The starting design was an antibody Fv set against bacterial riboflavin synthase. No experiments were done: the structures and all effects on binding are computed predictions.

Target: MQGHVDGVGEVVRVEREGDHVLLDVRLPRVVRDVTVLHGSIAMGGVSLTVNAMPEPDVAQVALIPYTWEVTNLRDLTPGDGVNLEGDMLGKFVVEYLERTGRGGPRPGE

Starting design: VH: QVQLVESGPGRVKPSQTLSLTCTVSGDSISSDNYKWNWIRQPAGKELEWIGRIKSDGRTLYNPSLKSRVTISVDRSKNEFSLTLNSVTAADTAVYFCGREKIGIAIDYWGQGTLVTVSS VL: AIQMTQSPSTLSASVGDRVTITCRASQDVIYKLAWYQQKPGKAPKLLIYDIKKLQSGVPTRFSGSGSGTEFTLTISSLQPDDFASYYCQQLLDSYTFGRGTKVEIK

Here is the predicted structure of the unmutated complex.
């Protein structure tokens, strides 16, 4: 998780839902290609579950009270950049498919 | 000690461009800990946030001004700047620059500079 | 953009009074709420951030409270130095200020 940044996302929305804060981040292609609903993504070095994908290139995560208290993610506002790391398993799958010539069409951009 | 000082012309003609510079001393504009803000206040009226910029060039603007405003940073001079196009009398105000400490709010303000839009 | 409604617009008080100023946001600001003091001809000064956190060097008679969309600044015992205008600001997206509250001597 820590020690590798695949790209920089842009925060597009921050909204409270109950006790959680929803954070929507626009993904660069290299991260988008390995990001799926209910999959994993690291944001600012914090491993998180993708709660929703409001757009094909936007991932939403839900920040619970503990994550909120112990990370700097609470400081993000729209327009801010955030360091992203895609799911390691997804990276291996994409690499395998590209090496073998079996990579299908990528969804969206 | 941190200081922010606004500079620029005190008078701008209608339809022209207002340009201001905020010089930062006692702190580095390149720090990841800060966002650099412009705020204005017409005489006897409320504060109006104009926009802010980080050292990496990322900006956020007041939606009501977004079509006319540009904020930029000059790391070599430790400055950030405001450009407001197509000004009218409604743009007459005291203009402040401000340091926003991330996770806090705007904790240091310049003294302000009056800009009058008139013929 | 998030609107901030601040009340009252003017408040008359005496030294020693408990003073309460209110802000209401048009939507949840997710604790990104600050209070400033401004004296005539001067720049604003930060008092409170994150709804209730006291800025360094600000007297403890100032306190903030509230959640979601409703927020309060309280001065527990008004001092002569506290006659000023006070502004709330949300820092979630459009950084909107309230219209201000002028605290005047009674």
């Amino acid at each position: 998780m820590q020690g590798h940044v695949d790209g920089v996302g842009e925060v597009v929305r921050v909204e409270r839902e109950g006790d959680h804060v929803l954070l929507d981040v626009r993904l660069p292609r290299v991260v988008r290609d390995v990001t799926v609903l209910h999959g994993s993504i690291a944001m600012g070095g914090v491993s998180l579950t993708v709660n929703a994908m409001p757009e094909p290139d936007v991932a939403q995560v839900a920040l619970i009270p503990y994550t909120w208290e112990v990370t700097n993610l609470r400081d993000l506002t729209p327009g801010d950049g955030v360091n992203l790391e895609g799911d390691m398993l997804g990276k291996f799958v994409v690499e395998y498919l590209e090496r073998t010539g079996r990579g299908g069409p990528r969804p969206g951009e | 000690q941190v200081q922010l000082v606004e500079s620029g012309p005190g008078r701008v003609k209608p339809s022209q461009t207002l340009s201001l510079t905020c010089t930062v001393s006692g702190d580095s504009i390149s720090s990841d800990n800060y966002k650099w803000n412009w705020i204005r206040q017409p005489a006897g009226k409320e504060l109006e946030w104009i926009g802010r910029i980080k050292s990496d060039g990322r900006t956020l603007y007041n939606p009501s001004l977004k079509s006319r405003v540009t904020i930029s940073v000059d790391r070599s001079k430790n400055e950030f700047s405001l450009t407001l196009n197509s000004v009218t009398a409604a743009d007459t105000a005291v203009y402040f620059c401000g340091r926003e400490k991330i996770g806090i709010a705007i904790d240091y303000w310049g003294q302000g500079t009056l800009v009058t839009v008139s013929s | 953009a998030i609107q901030m409604t601040q009340s009252p617009s003017t408040l008359s008080a005496s030294v020693g009074d408990r003073v309460t100023i209110t802000c209401r946001a048009s939507q949840d600001v997710i604790y990104k709420l600050a209070w400033y003091q401004q004296k005539p001809g001067k720049a604003p000064k930060l008092l409170i951030y994150d709804i209730k956190k006291l800025q360094s060097g600000v007297p403890t008679r100032f306190s903030g409270s509230g959640s979601g969309t409703e927020f309060t600044l309280t001065i527990s015992s008004l001092q002569p130095d506290d006659f000023a205008s006070y502004y709330c600001q949300q820092l979630l997206d459009s950084y909107t200020f309230g219209r201000g509250t002028k605290v005047e001597i009674k």

Residues are numbered sequentially along each chain, not by an antibody scheme. The heavy chain gripped the target stretch from T77 to G81. Heavy K35 and R52 each hydrogen-bonded to target T77 and formed a salt bridge with D80, while heavy R58 paired with target E10 and heavy I102 rested on D75. Light I30 lay in a largely hydrophobic patch including target V14, V21 and W68, and light L92 also covered V14. Light D28 and D50 paired with target R16 and R74, respectively.

Each design was compared with the parent sequence, the best one found up to that point.

## Design 1: light K53→Y

Light K53→Y, in CDR-L2, lowered predicted affinity. The lysine had sat near target R74, so removing its positive charge might have relieved repulsion. The tyrosine design could not be placed reliably on the target, however, and the known contacts do not explain the loss.

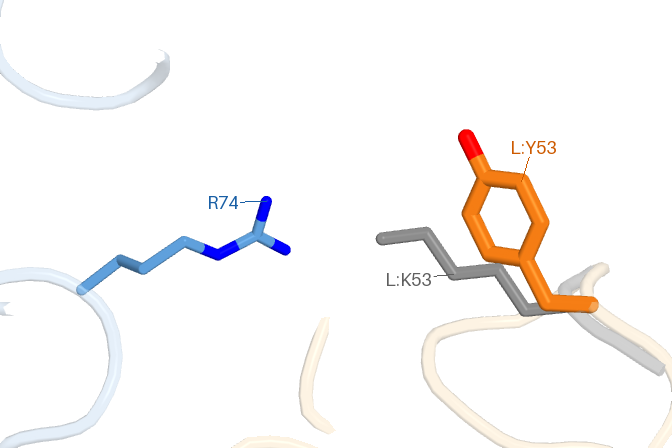
Light K53→Y near target R74, with the old side chain gray, the new one orange and target residues blue. These views use one predicted model apiece and draw its polar contacts as dashes; a bond that most other predictions lack is treated as absent in the text.

## Design 2: light I30→S

Predicted affinity fell with light I30→S, in CDR-L1. Isoleucine had nestled against target V14, E15, R16, V21 and W68. No dependable binding mode emerged with serine, which was probably too small and polar to fill this patch.

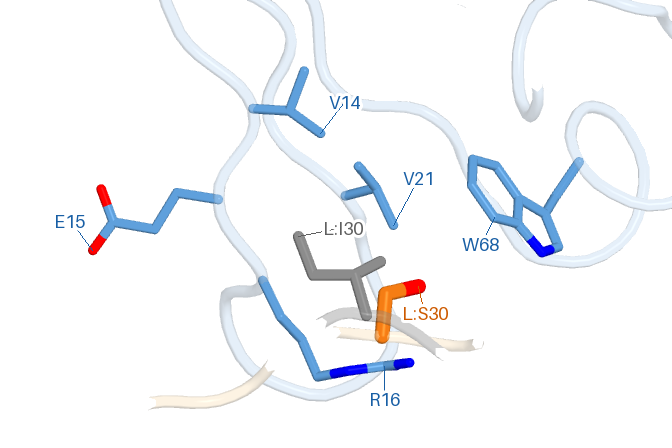
Light I30→S among target V14, E15, R16, V21 and W68.

## Design 3: heavy K35→R and R58→F

Together, heavy K35→R in CDR-H1 and R58→F in CDR-H2 gave lower predicted affinity. The first altered a partner of target T77 and D80, and the second removed the charge that had paired with E10. The resulting complex was too uncertain to read, and either edit could have been responsible.

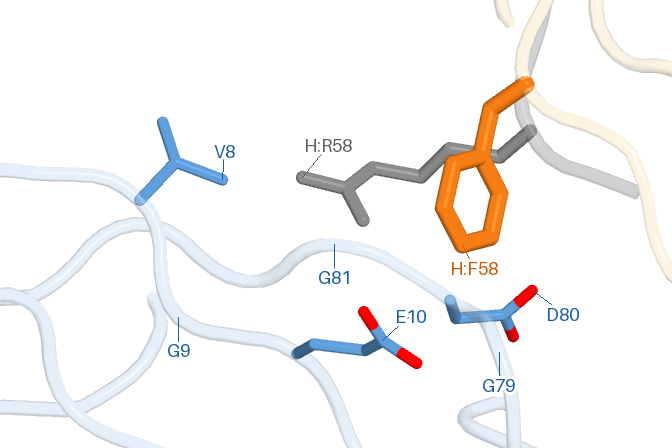
Heavy R58→F beside target V8, E10 and G79 to G81.

## Design 4: heavy R52→W and light K53→D

Predicted affinity was lower for heavy R52→W, in CDR-H2, combined with light K53→D. The arginine had bonded to target T77, D80 and the backbone of P78, a network that bulky, uncharged tryptophan is unlikely to reproduce. Aspartate could in principle complement target R74, but with no trustworthy structure and two simultaneous edits, its contribution stayed unknown.

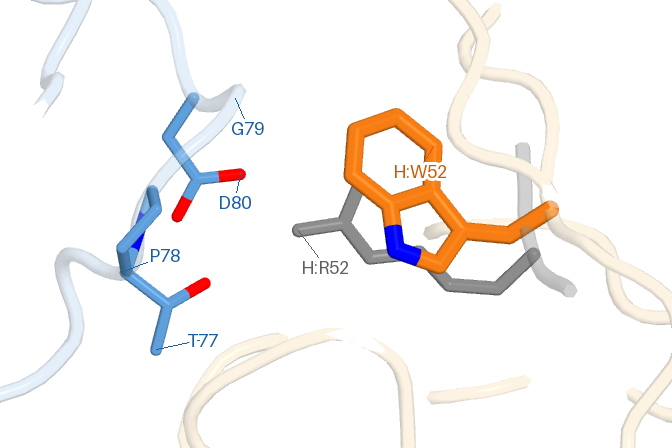
Heavy R52→W next to target T77, P78, G79 and D80.

## Design 5: light D50→N

Light D50→N, in CDR-L2, reduced predicted affinity. Aspartate had formed a salt bridge with target R74, and the edited Fv found no convincing placement. Since asparagine is nearly the same size but neutral, the charge itself probably mattered.

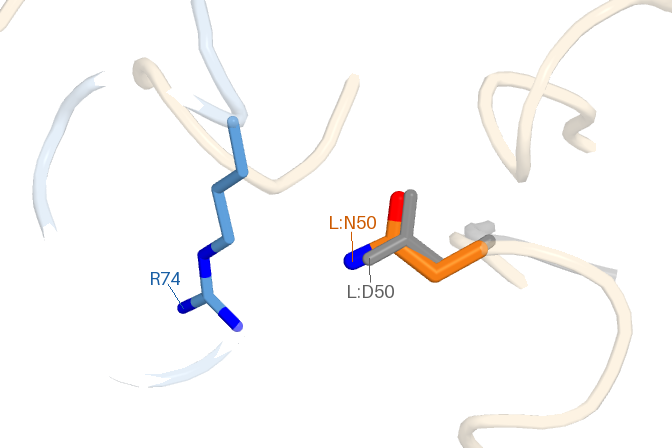
Light D50→N facing target R74.

## Design 6: heavy K35→R and light L92→S

Pairing heavy K35→R with light L92→S, in CDR-L3, led to lower predicted affinity. Arginine's broader tip may have fitted poorly between target T77 and D80, and serine offered little to replace leucine's cover of V14. The modelled arrangement was unreliable, and neither edit could be singled out. The starting design remained the parent sequence.

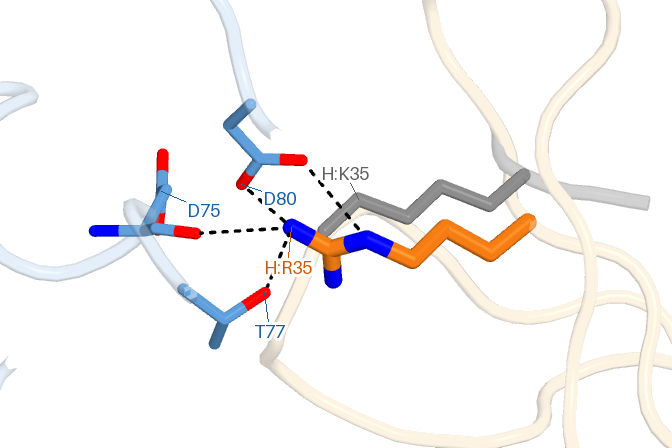
Heavy K35→R near target D75, T77 and D80.

## Design 7: heavy L60→N

With heavy L60→N, in CDR-H2, predicted affinity was much higher. Leucine had only grazed target P78. Asparagine hydrogen-bonded to target T77, D80 and the P78 backbone and lay against G79, suggesting that this polar stretch suited an amide better than a hydrocarbon.

Its neighbors rearranged. Heavy K35 left target T77 and D80 for the D75 backbone, heavy R52 lost its bond to the P78 backbone, and heavy R58 reached target N83. This design became the parent sequence.

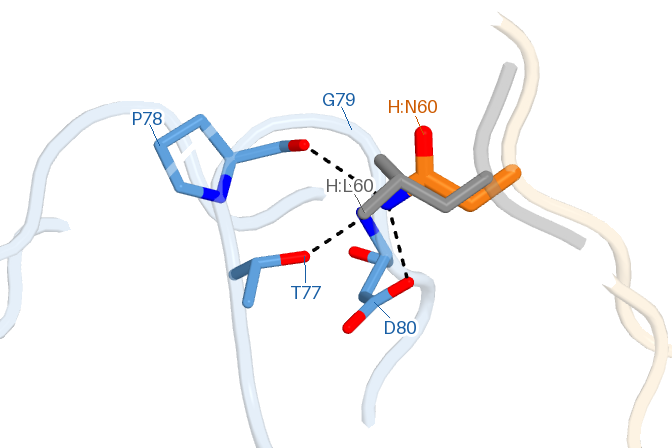
Heavy L60→N alongside target T77, P78, G79 and D80.

## Design 8: heavy T59→D and light Y31→D

Predicted affinity rose with heavy T59→D in CDR-H2 and light Y31→D in CDR-L1. Heavy position 59 only brushed target G79 before and after. Light Y31 had by now been leaning on and hydrogen-bonding to target R16, which the aspartate hardly reached.

Heavy K35 and R52 recovered their original bonds, while heavy N60 lost target T77 and heavy R58 lost N83. Added negative charge may have suited the target's nearby arginines, but the contacts gave no clear explanation or credit to either edit. Both were carried forward.

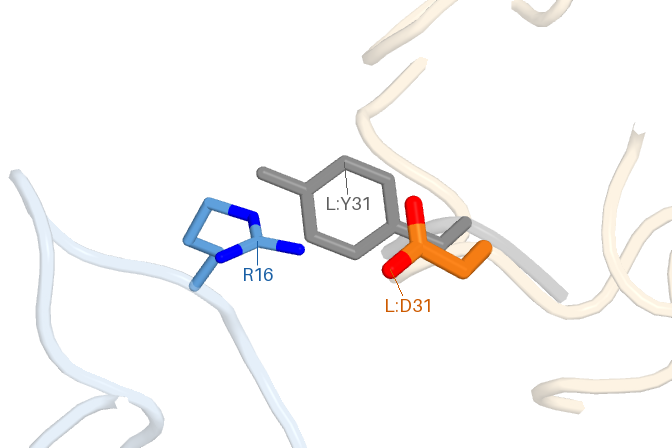
Light Y31→D near target R16.

## Design 9: light D93→L

Light D93→L, in CDR-L3, brought predicted affinity down. Both side chains rested on target P78, so the more hydrophobic one gained no new partner. Light D31 acquired a salt bridge with target R16, but light L92 came off V14, which may account for the decline.

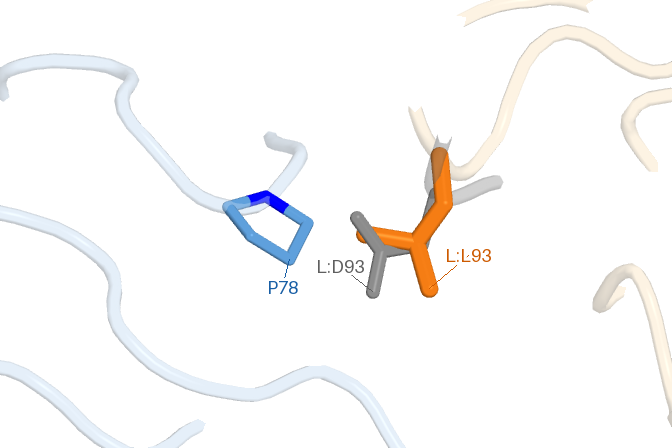
Light D93→L against target P78.

## Design 10: heavy R58→F

On its own, heavy R58→F gave higher predicted affinity. In the parent sequence, the arginine lay on target D80 and G81 and no longer had its salt bridge to E10. Phenylalanine spread across V8, E10, G79, D80 and G81, plausibly because glycines leave a flat surface that a ring can cover. Light I30 also gained a backbone hydrogen bond to target R16.

The edit was kept. Its earlier showing in design 3 may have reflected the accompanying heavy K35→R or the different parent sequence.

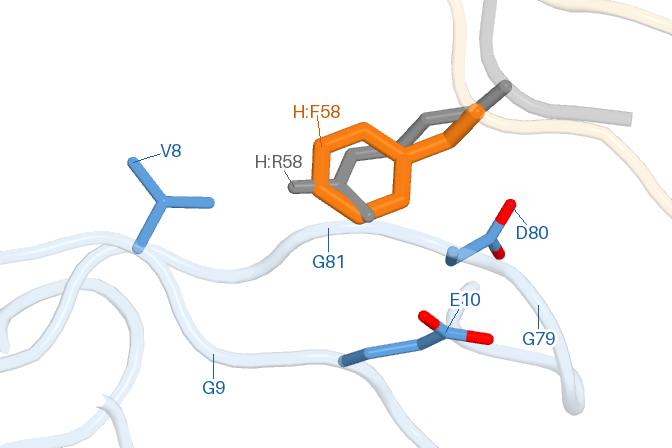
Heavy R58→F over target V8, E10 and G79 to G81.

## Design 11: heavy R52→K and light D93→Y

Predicted affinity was far lower with heavy R52→K plus light D93→Y, and no credible complex was obtained. Lysine kept the charge but lacked the branched tip with which arginine had engaged target T77, P78 and D80 at once. Tyrosine may also have crowded P78, so the loss could not be assigned to one edit.

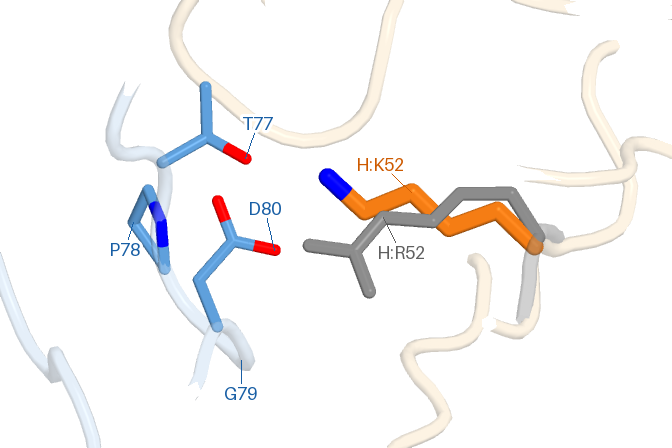
Heavy R52→K beside target T77, P78, G79 and D80.

## Design 12: light D31→E

Light D31→E left predicted affinity essentially unchanged. In the current parent sequence, the aspartate hydrogen-bonded to target W68 and formed a salt bridge with R74. The longer glutamate paired with R16 instead, and light I30 traded its backbone bond to R16 for contact with V14 and E15. One arrangement apparently served about as well as the other, and aspartate stayed.

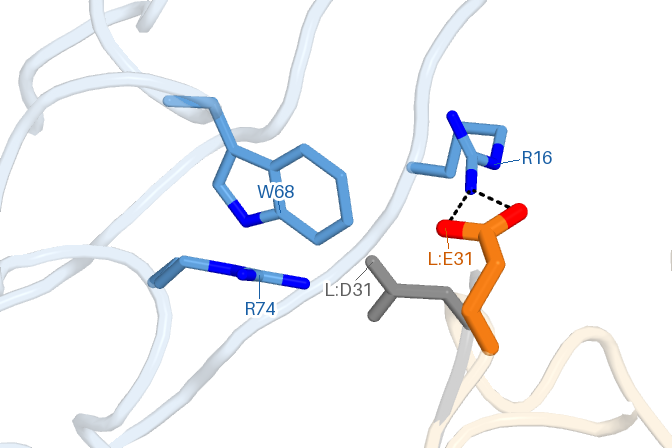
Light D31→E among target R16, W68 and R74.

## Design 13: light Y95→H

A large drop in predicted affinity followed light Y95→H, in CDR-L3. Tyrosine had only skimmed target T77, and histidine made no lasting contact. Light D31 switched from target W68 and R74 to R16, but a similar shift had been harmless in design 12. The contacts therefore explain little, though the tyrosine may have supported the antibody's own loops.

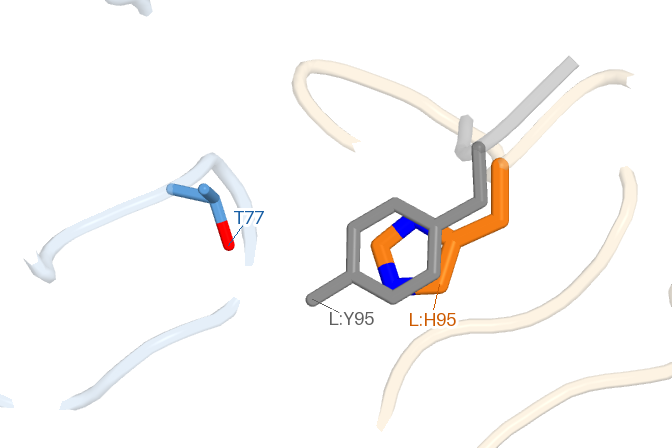
Light Y95→H near target T77.

## Design 14: light L92→V

Predicted affinity was lower after light L92→V. Leucine had sat against target V14, whereas valine made only glancing contact with V14, T77 and P78. Light D31 again moved to target R16. Valine was hydrophobic but probably too short for the gap.

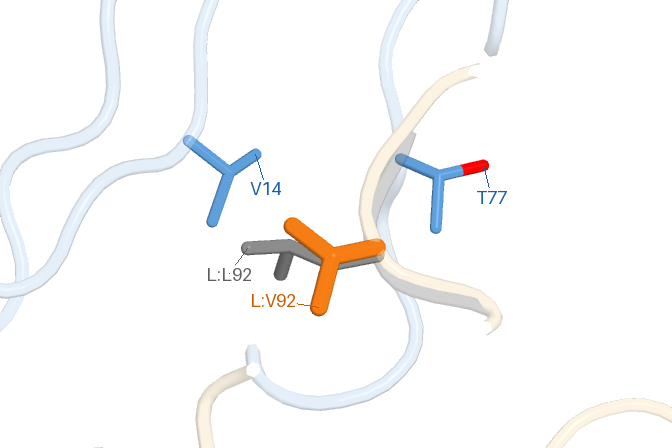
Light L92→V near target V14 and T77.

## Design 15: heavy G103→N

Heavy G103→N, in CDR-H3, resulted in lower predicted affinity. Glycine had scarcely met target D75, while asparagine hydrogen-bonded to its backbone and pressed against T77. Meanwhile, light D31 lost target W68 and R74, and light I30 lost its backbone bond to R16. The new side chain may have strained the loop or nudged the Fv, outweighing its own contacts.

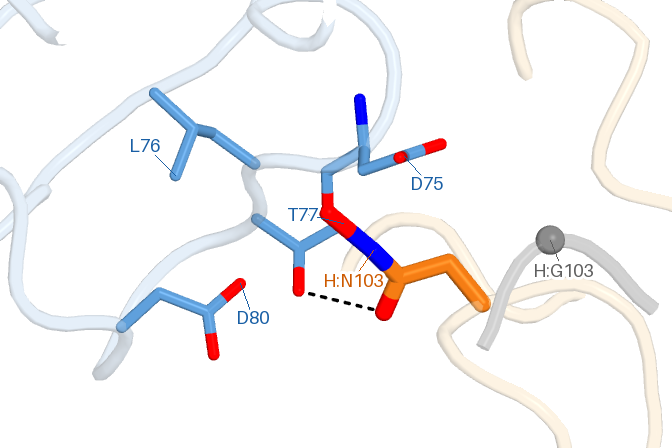
Heavy G103→N beside target D75, L76, T77 and D80.

## Design 16: light D50→E and L92→G

The combination of light D50→E and L92→G lowered predicted affinity. Glutamate preserved the salt bridge with target R74, but glycine gave up V14 altogether, and light D31 shifted to R16. Given design 14, the missing leucine was the likelier cause, although the edits were not separated.

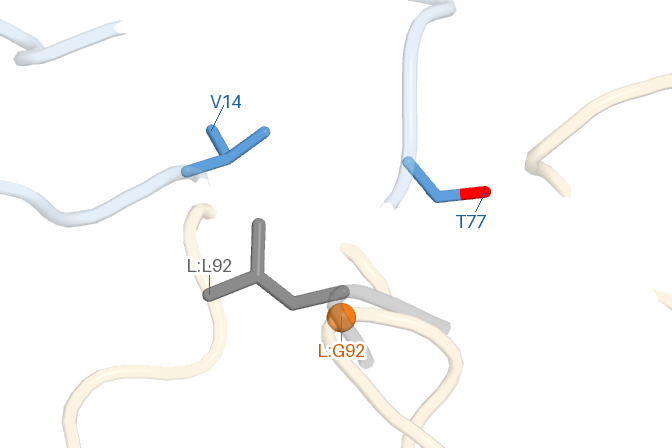
Light L92→G near target V14 and T77.

## The resulting design

Design 10 was the best overall. It carried heavy R58→F, T59→D and L60→N with light Y31→D, and had a confidently modelled interface and much higher predicted affinity than the start.

Final design: VH: QVQLVESGPGRVKPSQTLSLTCTVSGDSISSDNYKWNWIRQPAGKELEWIGRIKSDGFDNYNPSLKSRVTISVDRSKNEFSLTLNSVTAADTAVYFCGREKIGIAIDYWGQGTLVTVSS VL: AIQMTQSPSTLSASVGDRVTITCRASQDVIDKLAWYQQKPGKAPKLLIYDIKKLQSGVPTRFSGSGSGTEFTLTISSLQPDDFASYYCQQLLDSYTFGRGTKVEIK

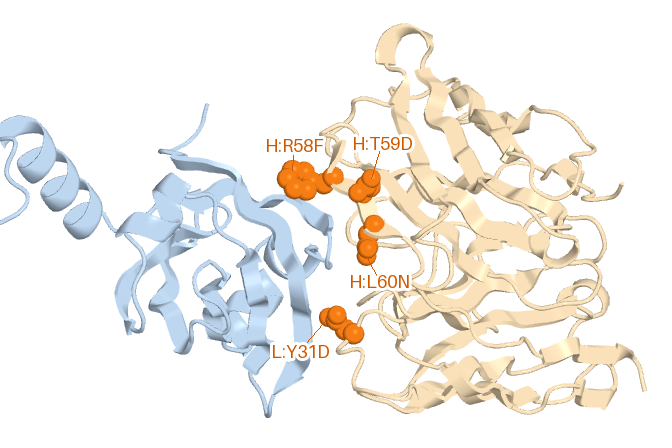
The whole final complex, with the target pale blue, the binder pale orange and the side chains that differ from the start as orange spheres.

## What this target wants

Along target T77 to D80, the predictions favored a polar network of heavy K35, R52 and N60. The asparagine brought the largest gain, though it finally retained only its hydrogen bond to the P78 backbone. Designs replacing the lysine or arginine all fared worse, always with a second edit present. Next to this network, the surface around target V8, G79 and G81 suited an aromatic ring at heavy 58.

On the light chain, the predictions favored full-sized hydrophobic residues, with I30 against target V21 and W68 and L92 against V14. Acids complemented the target's arginines: light D28 met R16, light D50 met R74, and light 31 accepted either aspartate or glutamate.

The predictions argued against shrinking those hydrophobic side chains, neutralizing light D50, or enlarging heavy G103 just to add a hydrogen bond. They also favored leaving light K53, D93 and especially Y95 in place, even though their direct contacts looked modest or unfavorable.